The binder covers one face of a helical target, a tetratricopeptide repeat-containing protein from Electrothrix. Part of that surface is greasy, lined with leucine, isoleucine and phenylalanine. Part is charged, with acidic and basic side chains close together around an exposed tryptophan. Repeats of this family commonly serve as docking surfaces for other proteins. Structures and binding outcomes alike were computed here, and no experiment has confirmed any of them.

The target's sequence: MTEENSITYNAAISIIMPFDNLFHRLSELIFNGCFPSSVHDQLAGELVKARLMKASARFDEALEVVDSTLHRLPDYPEALLLKAQILWEGYGNYPAAKACLQHVLQMKKMKNEQDETVRRWSENLLKEMLEEKRAQNRRAKADKRRR

The starting binder: MSELDKEFNRLVEELKKAPPEEMAAIFEKRAEVIKGMFEEEIEKIESEKKRKILKRDMIQFLYFFRKRAKNIVKKALNQ

Modelled complex:
């Protein structure tokens, strides 16, 4: 059997499928389901699905879910980071990915440790993308010198 | 039903029986299982670039899984 160079959609689903409903079901069972989920809980579930789609190279579907999430909550650092990852990994769209990451980095105050962690990951991704662009530029210069 | 449904139901039943102070350990044990499943699939990937990307996916997924698990435990402790 030929080995895949990505996590297949079926493998990604088997890892994560039980968890897109896990926290909702546990909340209902433990707390008798009397309290509605917050908007953040609902959107976190959507972002889990989008990350699965991205890991499976289904970039168009992942982007649609993330954009729908950001329509509801425009200043959501986890969603902005994931969108940048989709745009960079799936489309090579440096300007659009950079804009998402700069949006995270320019938020005035991060209210908790989670937001600060997402900020750090956004900084790291921006550095990684810049290094890759610089490597591309070095190759282009080397090709011109041979001419 | 499926083996995945059976494992899911076992986790739920284990959490329902646990006192709140033990729930965090149950979630962490599950997080380690998920990590192992991710690592096993990543080892099958030949491209180093794709393995690096998928390792980042694993790390970020597990981070948010643990954060959400903490919120559930906090709610249980407040009852």
């Amino acid at each position: 059997m030929t080995e895949e160079n990505s996590i297949t959609y079926n493998a990604a689903i088997s890892i994560i499928m039980p968890f897109d409903n896990l926290f909702h079901r546990l909340s209902e069972l433990i707390f008798n389901g009397c309290f509605p989920s917050s908007v953040h809980d609902q959107l976190a579930g959507e972002l889990v699905k989008a990350r699965l789609m991205k890991a499976s190279a289904r970039f168009d579907e992942a982007l649609e879910v993330v954009d729908s999430t950001l329509h509801r909550l425009p200043d959501y650092p986890e969603a902005l980071l994931l969108k940048a990852q989709i745009l960079w990994e799936g489309y090579g769209n440096y300007p659009a990915a950079k804009a998402c990451l700069q949006h995270v980095l320019q938020m005035k105050k991060m209210k908790n440790e989670q937001d600060e962690t997402v900020r750090r990951w956004s900084e790291n991704l921006l550095k990684e993308m810049l290094e890759e662009k610089r490597a591309q530029n070095r190759r282009a210069k080397a090709d011109k010198r041979r001419r | 039903m499926s083996e995945l449904d059976k494992e899911f139901n076992r986790l739920v039943e284990e959490l329902k029986k646990a006192p709140p102070e033990e729930m965090a350990a149950i979630f962490e044990k599950r997080a380690e299982v998920i990590k192992g499943m991710f690592e096993e699939e990543i080892e099958k990937i030949e491209s180093e670039k794709k393995r690096k990307i998928l390792k980042r996916d694993m790390i970020q997924f597990l981070y948010f899984f643990r954060k959400r698990a903490k919120n559930i435990v906090k709610k249980a402790l407040n009852q």

The starting binder is a bundle of three helices. In its model, Phe8, Leu11, Val12 and Leu15 on the first helix lay against the target's Leu22, Arg25, Leu26 and Leu29. On the third, Arg56 and Asp57 formed salt bridges, Gln60 hydrogen-bonded to the target's Arg51 and Gln85, and Tyr63 and Phe64 rested against its Trp121. This was the first template. Each candidate changed the template of the moment, and replaced it only if predicted to bind better.

The first candidate combined Ile34→Val, Glu46→Gln and Gln60→Leu. Ile34, on the second helix, touched the target's Phe19; Glu46, in a loop, sat near Glu4 and Asn5; Gln60 had its two hydrogen bonds. The binding outlook was likely negative, and the template stayed. Val34 kept Phe19 and Gln46 gained a hydrogen bond to Glu4, but Leu60 kept only packing against Arg51 and Trp121. A greasy side chain cannot replace those hydrogen bonds, which may be part of the reason.

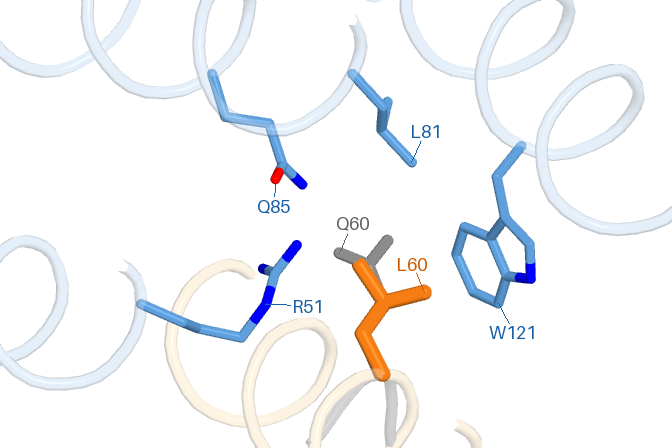
Close-up of Gln60→Leu with the target's Arg51, Leu81, Gln85 and Trp121; the old side chain is gray, the new one orange and the target's residues blue. Throughout, dashed lines are the polar contacts of just the one model drawn; the text goes by what most predictions agree on, which may be fewer bonds.

Next came Ile34→Lys + Asp57→Glu + Ile59→Leu. Ile34 touched Phe19, Asp57 bridged to the target's Arg51 and Lys54, and Ile59 lay at the edge of Trp121. Relative to the template, this trio was predicted to bind much worse, and it was dropped. Leu59 packed on Trp121 and Lys34 still met Phe19, but Glu57 kept only the bridge to Lys54. The lost bridge to Arg51 may have contributed, though the three changes cannot be separated.

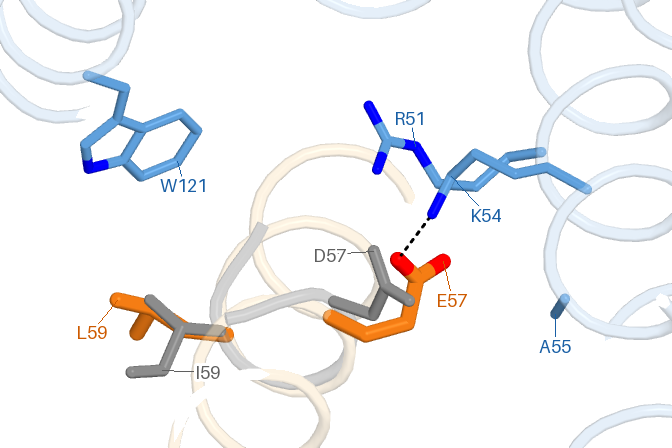
Close-up of Asp57→Glu and Ile59→Leu with the target's Arg51, Lys54, Ala55 and Trp121.

Another candidate carried Lys44→Asn, Phe65→Ile and Gln79→Met. Lys44, on the second helix, and Gln79, at the tail, had no steady contact with the target; Phe65, on the third helix, packed against Phe23. Swapping in all three left the binder a weaker one by prediction, so the template held. Asn44 and Met79 still touched nothing steadily, while Ile65 reached both Phe23 and Val48. The contacts do not explain the decline.

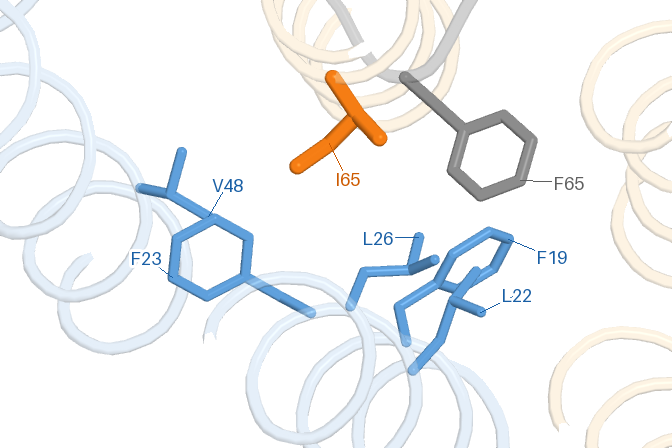
Close-up of Phe65→Ile with the target's Phe19, Leu22, Phe23, Leu26 and Val48.

A single change was then made to the binder: Lys50→Arg, near the start of the third helix, where lysine packed on the target's Asn5. The predicted outcome for binding was no real change, and the template stayed. Arg50 lost Asn5, while the neighboring Lys52 gained a salt bridge with Glu128. The charge was the same, and the loss and gain may have offset each other.

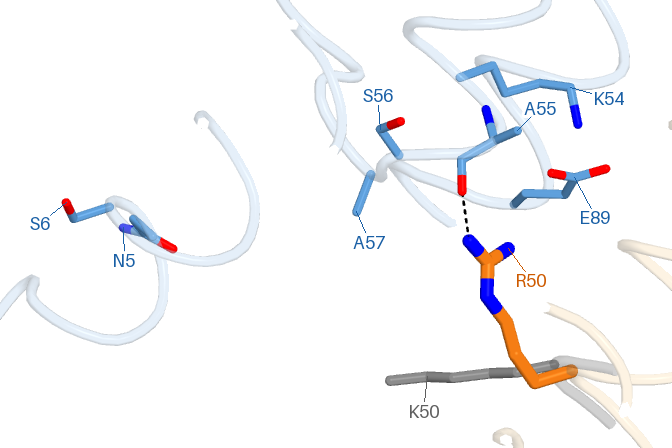
Close-up of Lys50→Arg with the target's Asn5, Ser6, Lys54, Ala55, Ser56, Ala57 and Glu89.

Phe65→Ile was also tried alone, again replacing the phenylalanine that packed on Phe23. Its binding outlook was likely negative, and it was not kept. Ile65 shifted to Phe19, and nearby residues gained contacts, so the contact list does not account for the result. Losing the aromatic ring is a plausible cause.

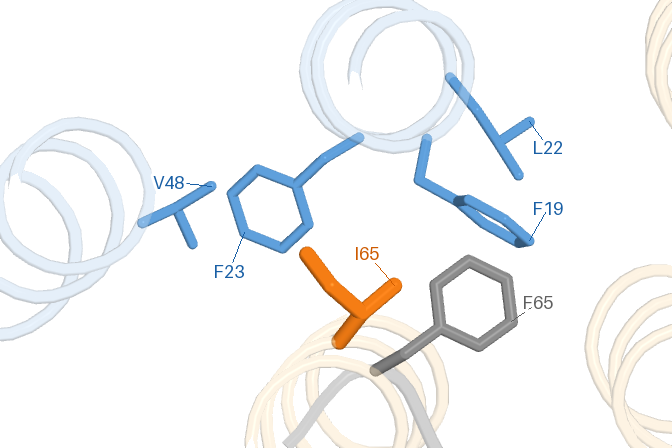
Close-up of Phe65→Ile, tried alone, with the target's Phe19, Leu22, Phe23 and Val48.

The following candidate joined Phe27→Arg, Ile53→Arg and Lys67→Gln. Phe27, on the second helix, only grazed Phe23; Ile53, on the third, was at the edge of Glu89; Lys67 held a salt bridge with Glu113. Relative to the template, the trio was predicted to bind better, and it became the new template. Arg53 packed on Glu89 and bridged to Glu132, Arg27 touched nothing steadily, and Gln67 lay near Gln114. The binder also settled differently on the target. A positive charge at 53 suits this acidic patch, but no single change can claim the gain.

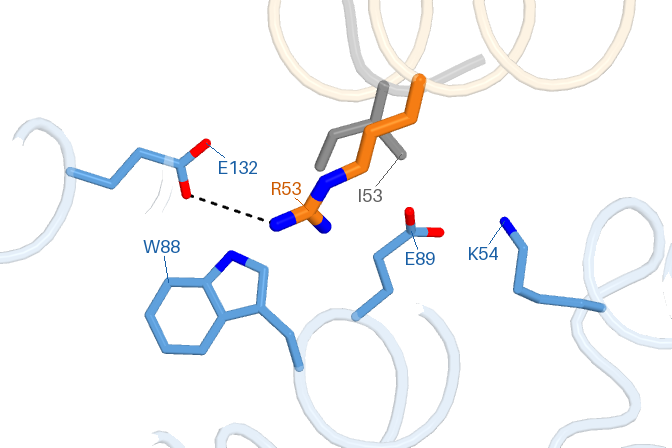
Close-up of Ile53→Arg with the target's Lys54, Trp88, Glu89 and Glu132.

Arg30→Trp came next, on the second helix, where arginine was at the margin of the target's Leu29. Swapping it in left the binder about equally good by prediction, so the template stood. Trp30 packed on Leu26, but the binder shifted: Phe8 lost Leu29 and Asp57 lost its bridge to Arg51. Those losses may have cancelled the new greasy contact.

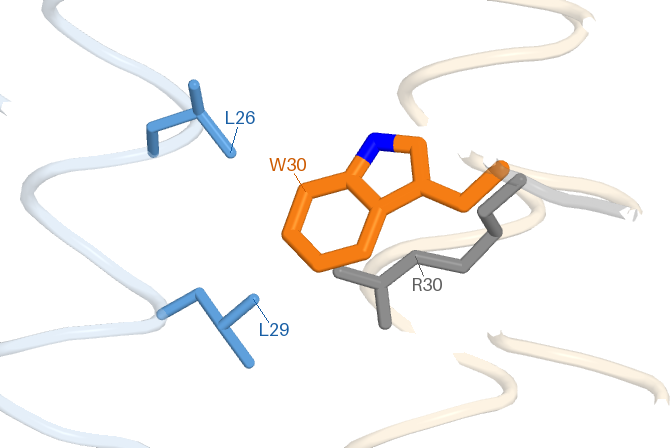
Close-up of Arg30→Trp with the target's Leu26 and Leu29.

Three changes were then made to the third helix: Arg53→Lys, Asp57→Glu and Gln60→Asn. Arg53 met Glu89 and Glu132, Asp57 bridged to Arg51 and Lys54, and Gln60 hydrogen-bonded to Arg51 and Gln85. The predicted outcome for binding was a steep decline, and the template was retained. The model no longer placed the binder reliably, so there are no new contacts to interpret. All three swaps kept the charge or polarity but altered side-chain size, which may matter here.

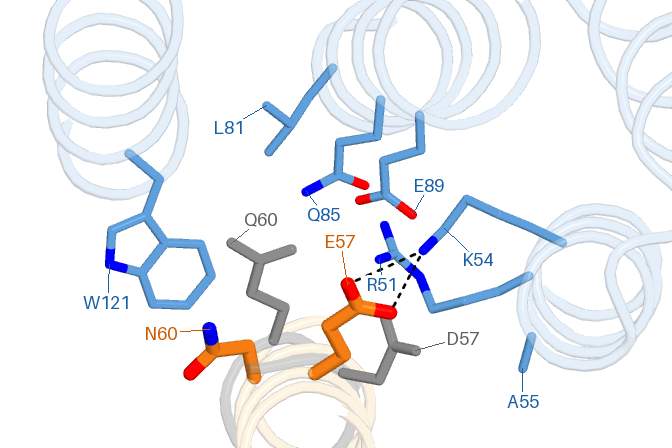
Close-up of Asp57→Glu and Gln60→Asn with the target's Arg51, Lys54, Ala55, Leu81, Gln85, Glu89 and Trp121.

In Phe38→Trp, the old phenylalanine, on the second helix, brushed the target's Leu52. The binding outlook was likely neutral, and the template did not change. Trp38 spread over Phe19, Leu22, Leu52 and Ala55, but Lys52 lost its salt bridge with Glu128. Added greasy contact and lost charge pairing may have balanced out.

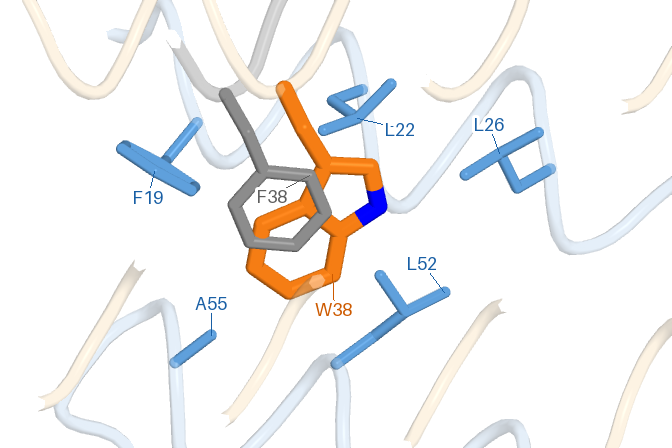
Close-up of Phe38→Trp with the target's Phe19, Leu22, Leu26, Leu52 and Ala55.

Arg30→Lys returned to the residue at the margin of Leu29. Relative to the template, it was predicted to bind about the same, and it was not carried forward. Lys30 had no steady contact. One positive side chain had replaced another where neither gripped the target, which fits the flat result.

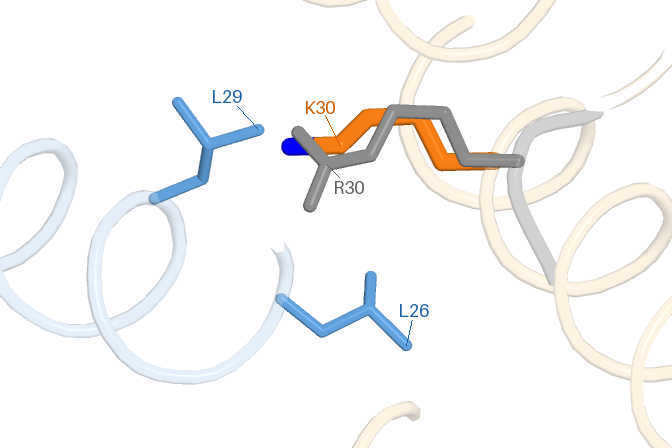
Close-up of Arg30→Lys with the target's Leu26 and Leu29.

Another candidate held Arg27→Phe, Tyr63→Pro and Lys75→Arg. Arg27 was idle; Tyr63 packed on Gln114, Thr117 and Trp121 and hydrogen-bonded to Thr117; Lys75, near the end of the third helix, bridged to Asp41. Swapping in the trio left the binder a far weaker one by prediction, so the template remained. Again the model gave no trustworthy placement to read. Proline tends to break helices, so Pro63 is a likely culprit, though not an isolated one.

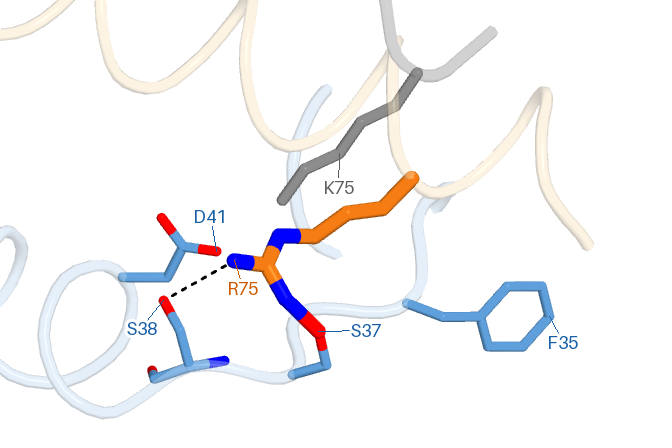
Close-up of Lys75→Arg with the target's Phe35, Ser37, Ser38 and Asp41.

Three changes followed: Asn9→Trp, Glu41→Tyr and Gln60→Tyr. Asn9, on the first helix, hydrogen-bonded to Arg25, Glu41 packed on Phe19, and Gln60 held its usual pair of hydrogen bonds. The predicted outcome for binding was no real change, and the template stayed. Trp9 packed on Glu28, Tyr41 on Leu22, and Tyr60 on Arg51, Leu81, Gln85 and Trp121. Wider aromatic contact may have made up for the lost hydrogen bonds.

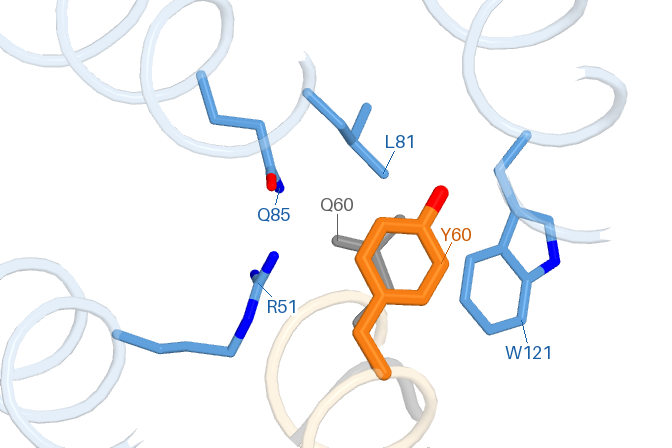
Close-up of Gln60→Tyr with the target's Arg51, Leu81, Gln85 and Trp121.

Phe65→Tyr was tried alone; in this template, phenylalanine had no steady contact. The binding outlook was likely positive, and Tyr65 entered the template. It packed on Leu29, and Phe61 and Met37 gained contacts nearby, while Lys49 lost its bridge to Glu132. Tyrosine keeps the aromatic ring and adds a polar group, which may suit the edge of this greasy patch.

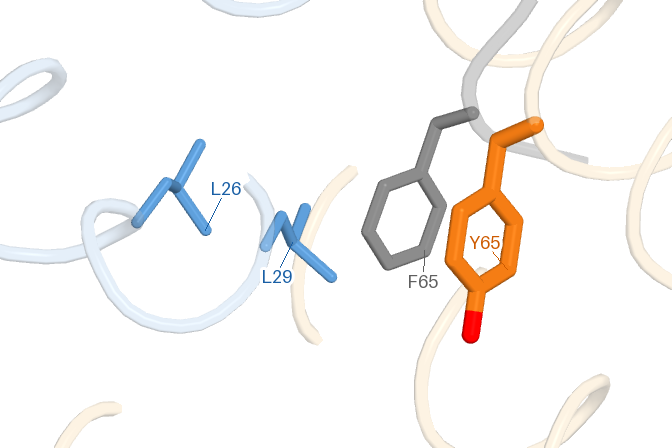
Close-up of Phe65→Tyr with the target's Leu26 and Leu29.

The next candidate combined Arg30→Ile, Glu41→Gln and Lys50→Arg. Arg30 now bridged to Glu28, Glu41 packed on Leu22 and bridged to Arg25, and Lys50 was idle. Relative to the template, the trio was expected to bind better, and it took over as template. Ile30 packed on Leu29, Gln41 on Pro18 and Phe19, and Arg50 stayed idle. As the binder shifted, Phe8 gained Leu22 and Arg25 but lost Leu26. Trading charge for neutral side chains beside greasy residues may have helped, but the shares are unknown.

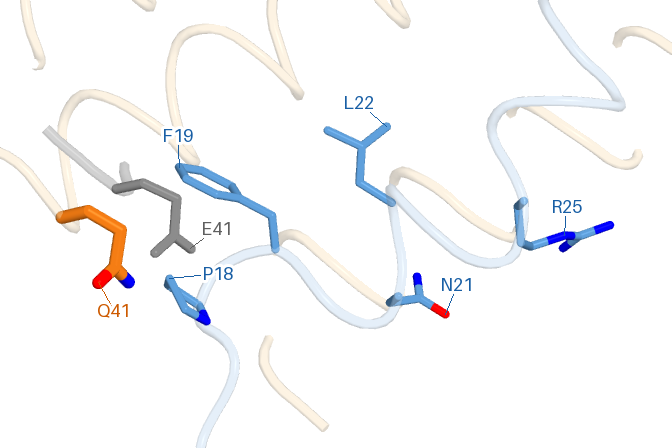
Close-up of Glu41→Gln with the target's Pro18, Phe19, Asn21, Leu22 and Arg25.

Ala24→Leu + Tyr65→Phe + Ile72→Leu came after it. Ala24, on the second helix, touched nothing steadily; Tyr65 packed on Leu29 and Ile30, and Ile72 on Ile30. Swapping them in left the binder about equally good by prediction, and the template was kept. Phe65 added Leu26, Leu72 added Phe31 and Asn32, and Leu24 stayed idle. The contacts do not show why the extra packing brought no gain.

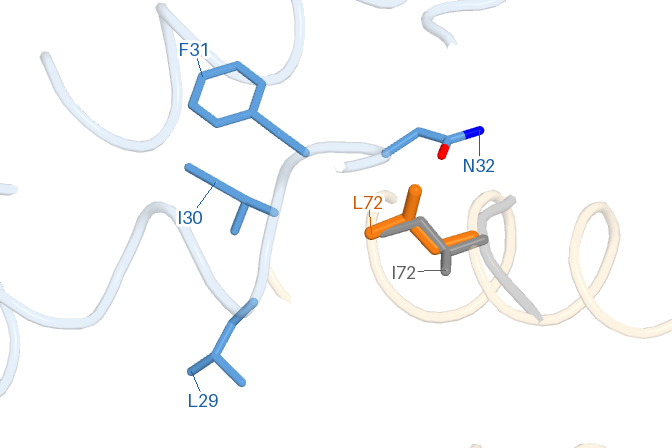
Close-up of Ile72→Leu with the target's Leu29, Ile30, Phe31 and Asn32.

Three more changes were made on the third helix: Arg56→Lys, Asp57→Glu and Phe64→Tyr. Arg56 bridged to Glu89 and Glu128, Asp57 bridged to Lys54 and packed on Ala55, and Phe64 packed on Arg51, Glu78, Gln114, Val118 and Trp121. The predicted outcome for binding was a large decline, and the template stood. Glu57 and Tyr64 kept their contacts, but Lys56 held only Glu128, and Phe8 lost Leu29 as the binder shifted. The missing bridge to Glu89 may be part of the cause.

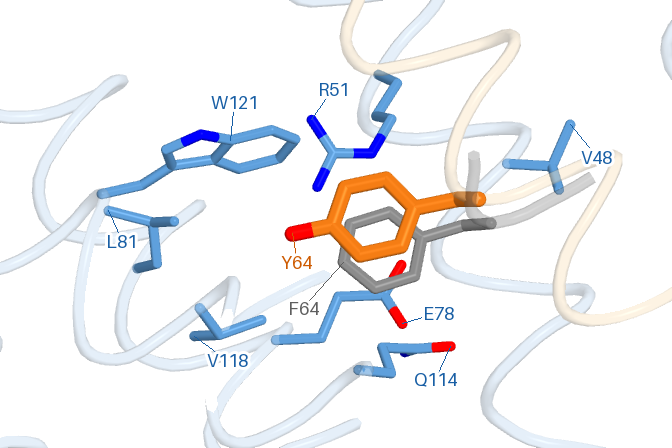
Close-up of Phe64→Tyr with the target's Val48, Arg51, Glu78, Leu81, Gln114, Val118 and Trp121.

The best design overall was therefore the one that brought in Ile30, Gln41 and Arg50, on top of Arg27, Arg53, Gln67 and Tyr65. It was predicted to bind far better than the starting binder.

The best design: MSELDKEFNRLVEELKKAPPEEMAAIREKIAEVIKGMFEEQIEKIESEKRRKRLKRDMIQFLYFYRQRAKNIVKKALNQ

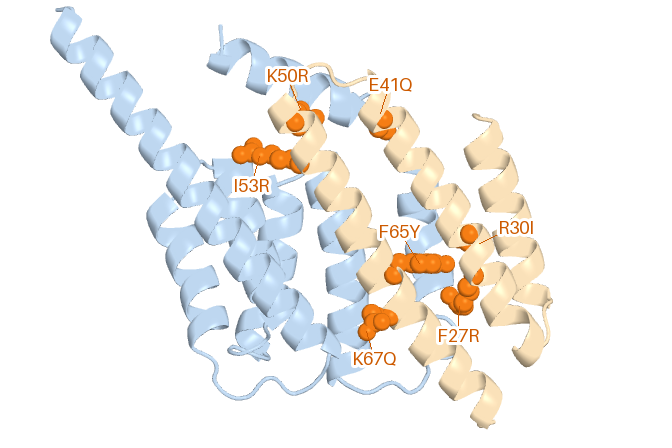
The whole final complex, with the target pale blue, the binder pale orange and the side chains that differ from the start shown as orange spheres.

For this target, the predictions favor a greasy first helix, with Phe8 and Val12 against Leu22 and Leu29, and a third helix that mixes charge with aromatic rings. Arg56 pairs with Glu89 and Glu128, and Asp57 with Lys54. Every candidate with Glu57 fell sharply in the predictions, always alongside other changes, so keeping aspartate is the cautious choice. Position 60 did poorly as leucine or asparagine within groups, while tyrosine was tolerated; glutamine or a broad aromatic looks safest. Tyr63 and Phe64 cover Trp121, and proline at 63 is best avoided. Position 65 seems to want an aromatic ring: isoleucine alone lowered predicted binding and tyrosine alone raised it, though a later group with phenylalanine held level. Arginine at 53 suits the acidic patch, and neutral Ile30 and Gln41 suit the greasy edge, but all three arrived in groups, so their individual worth remains open.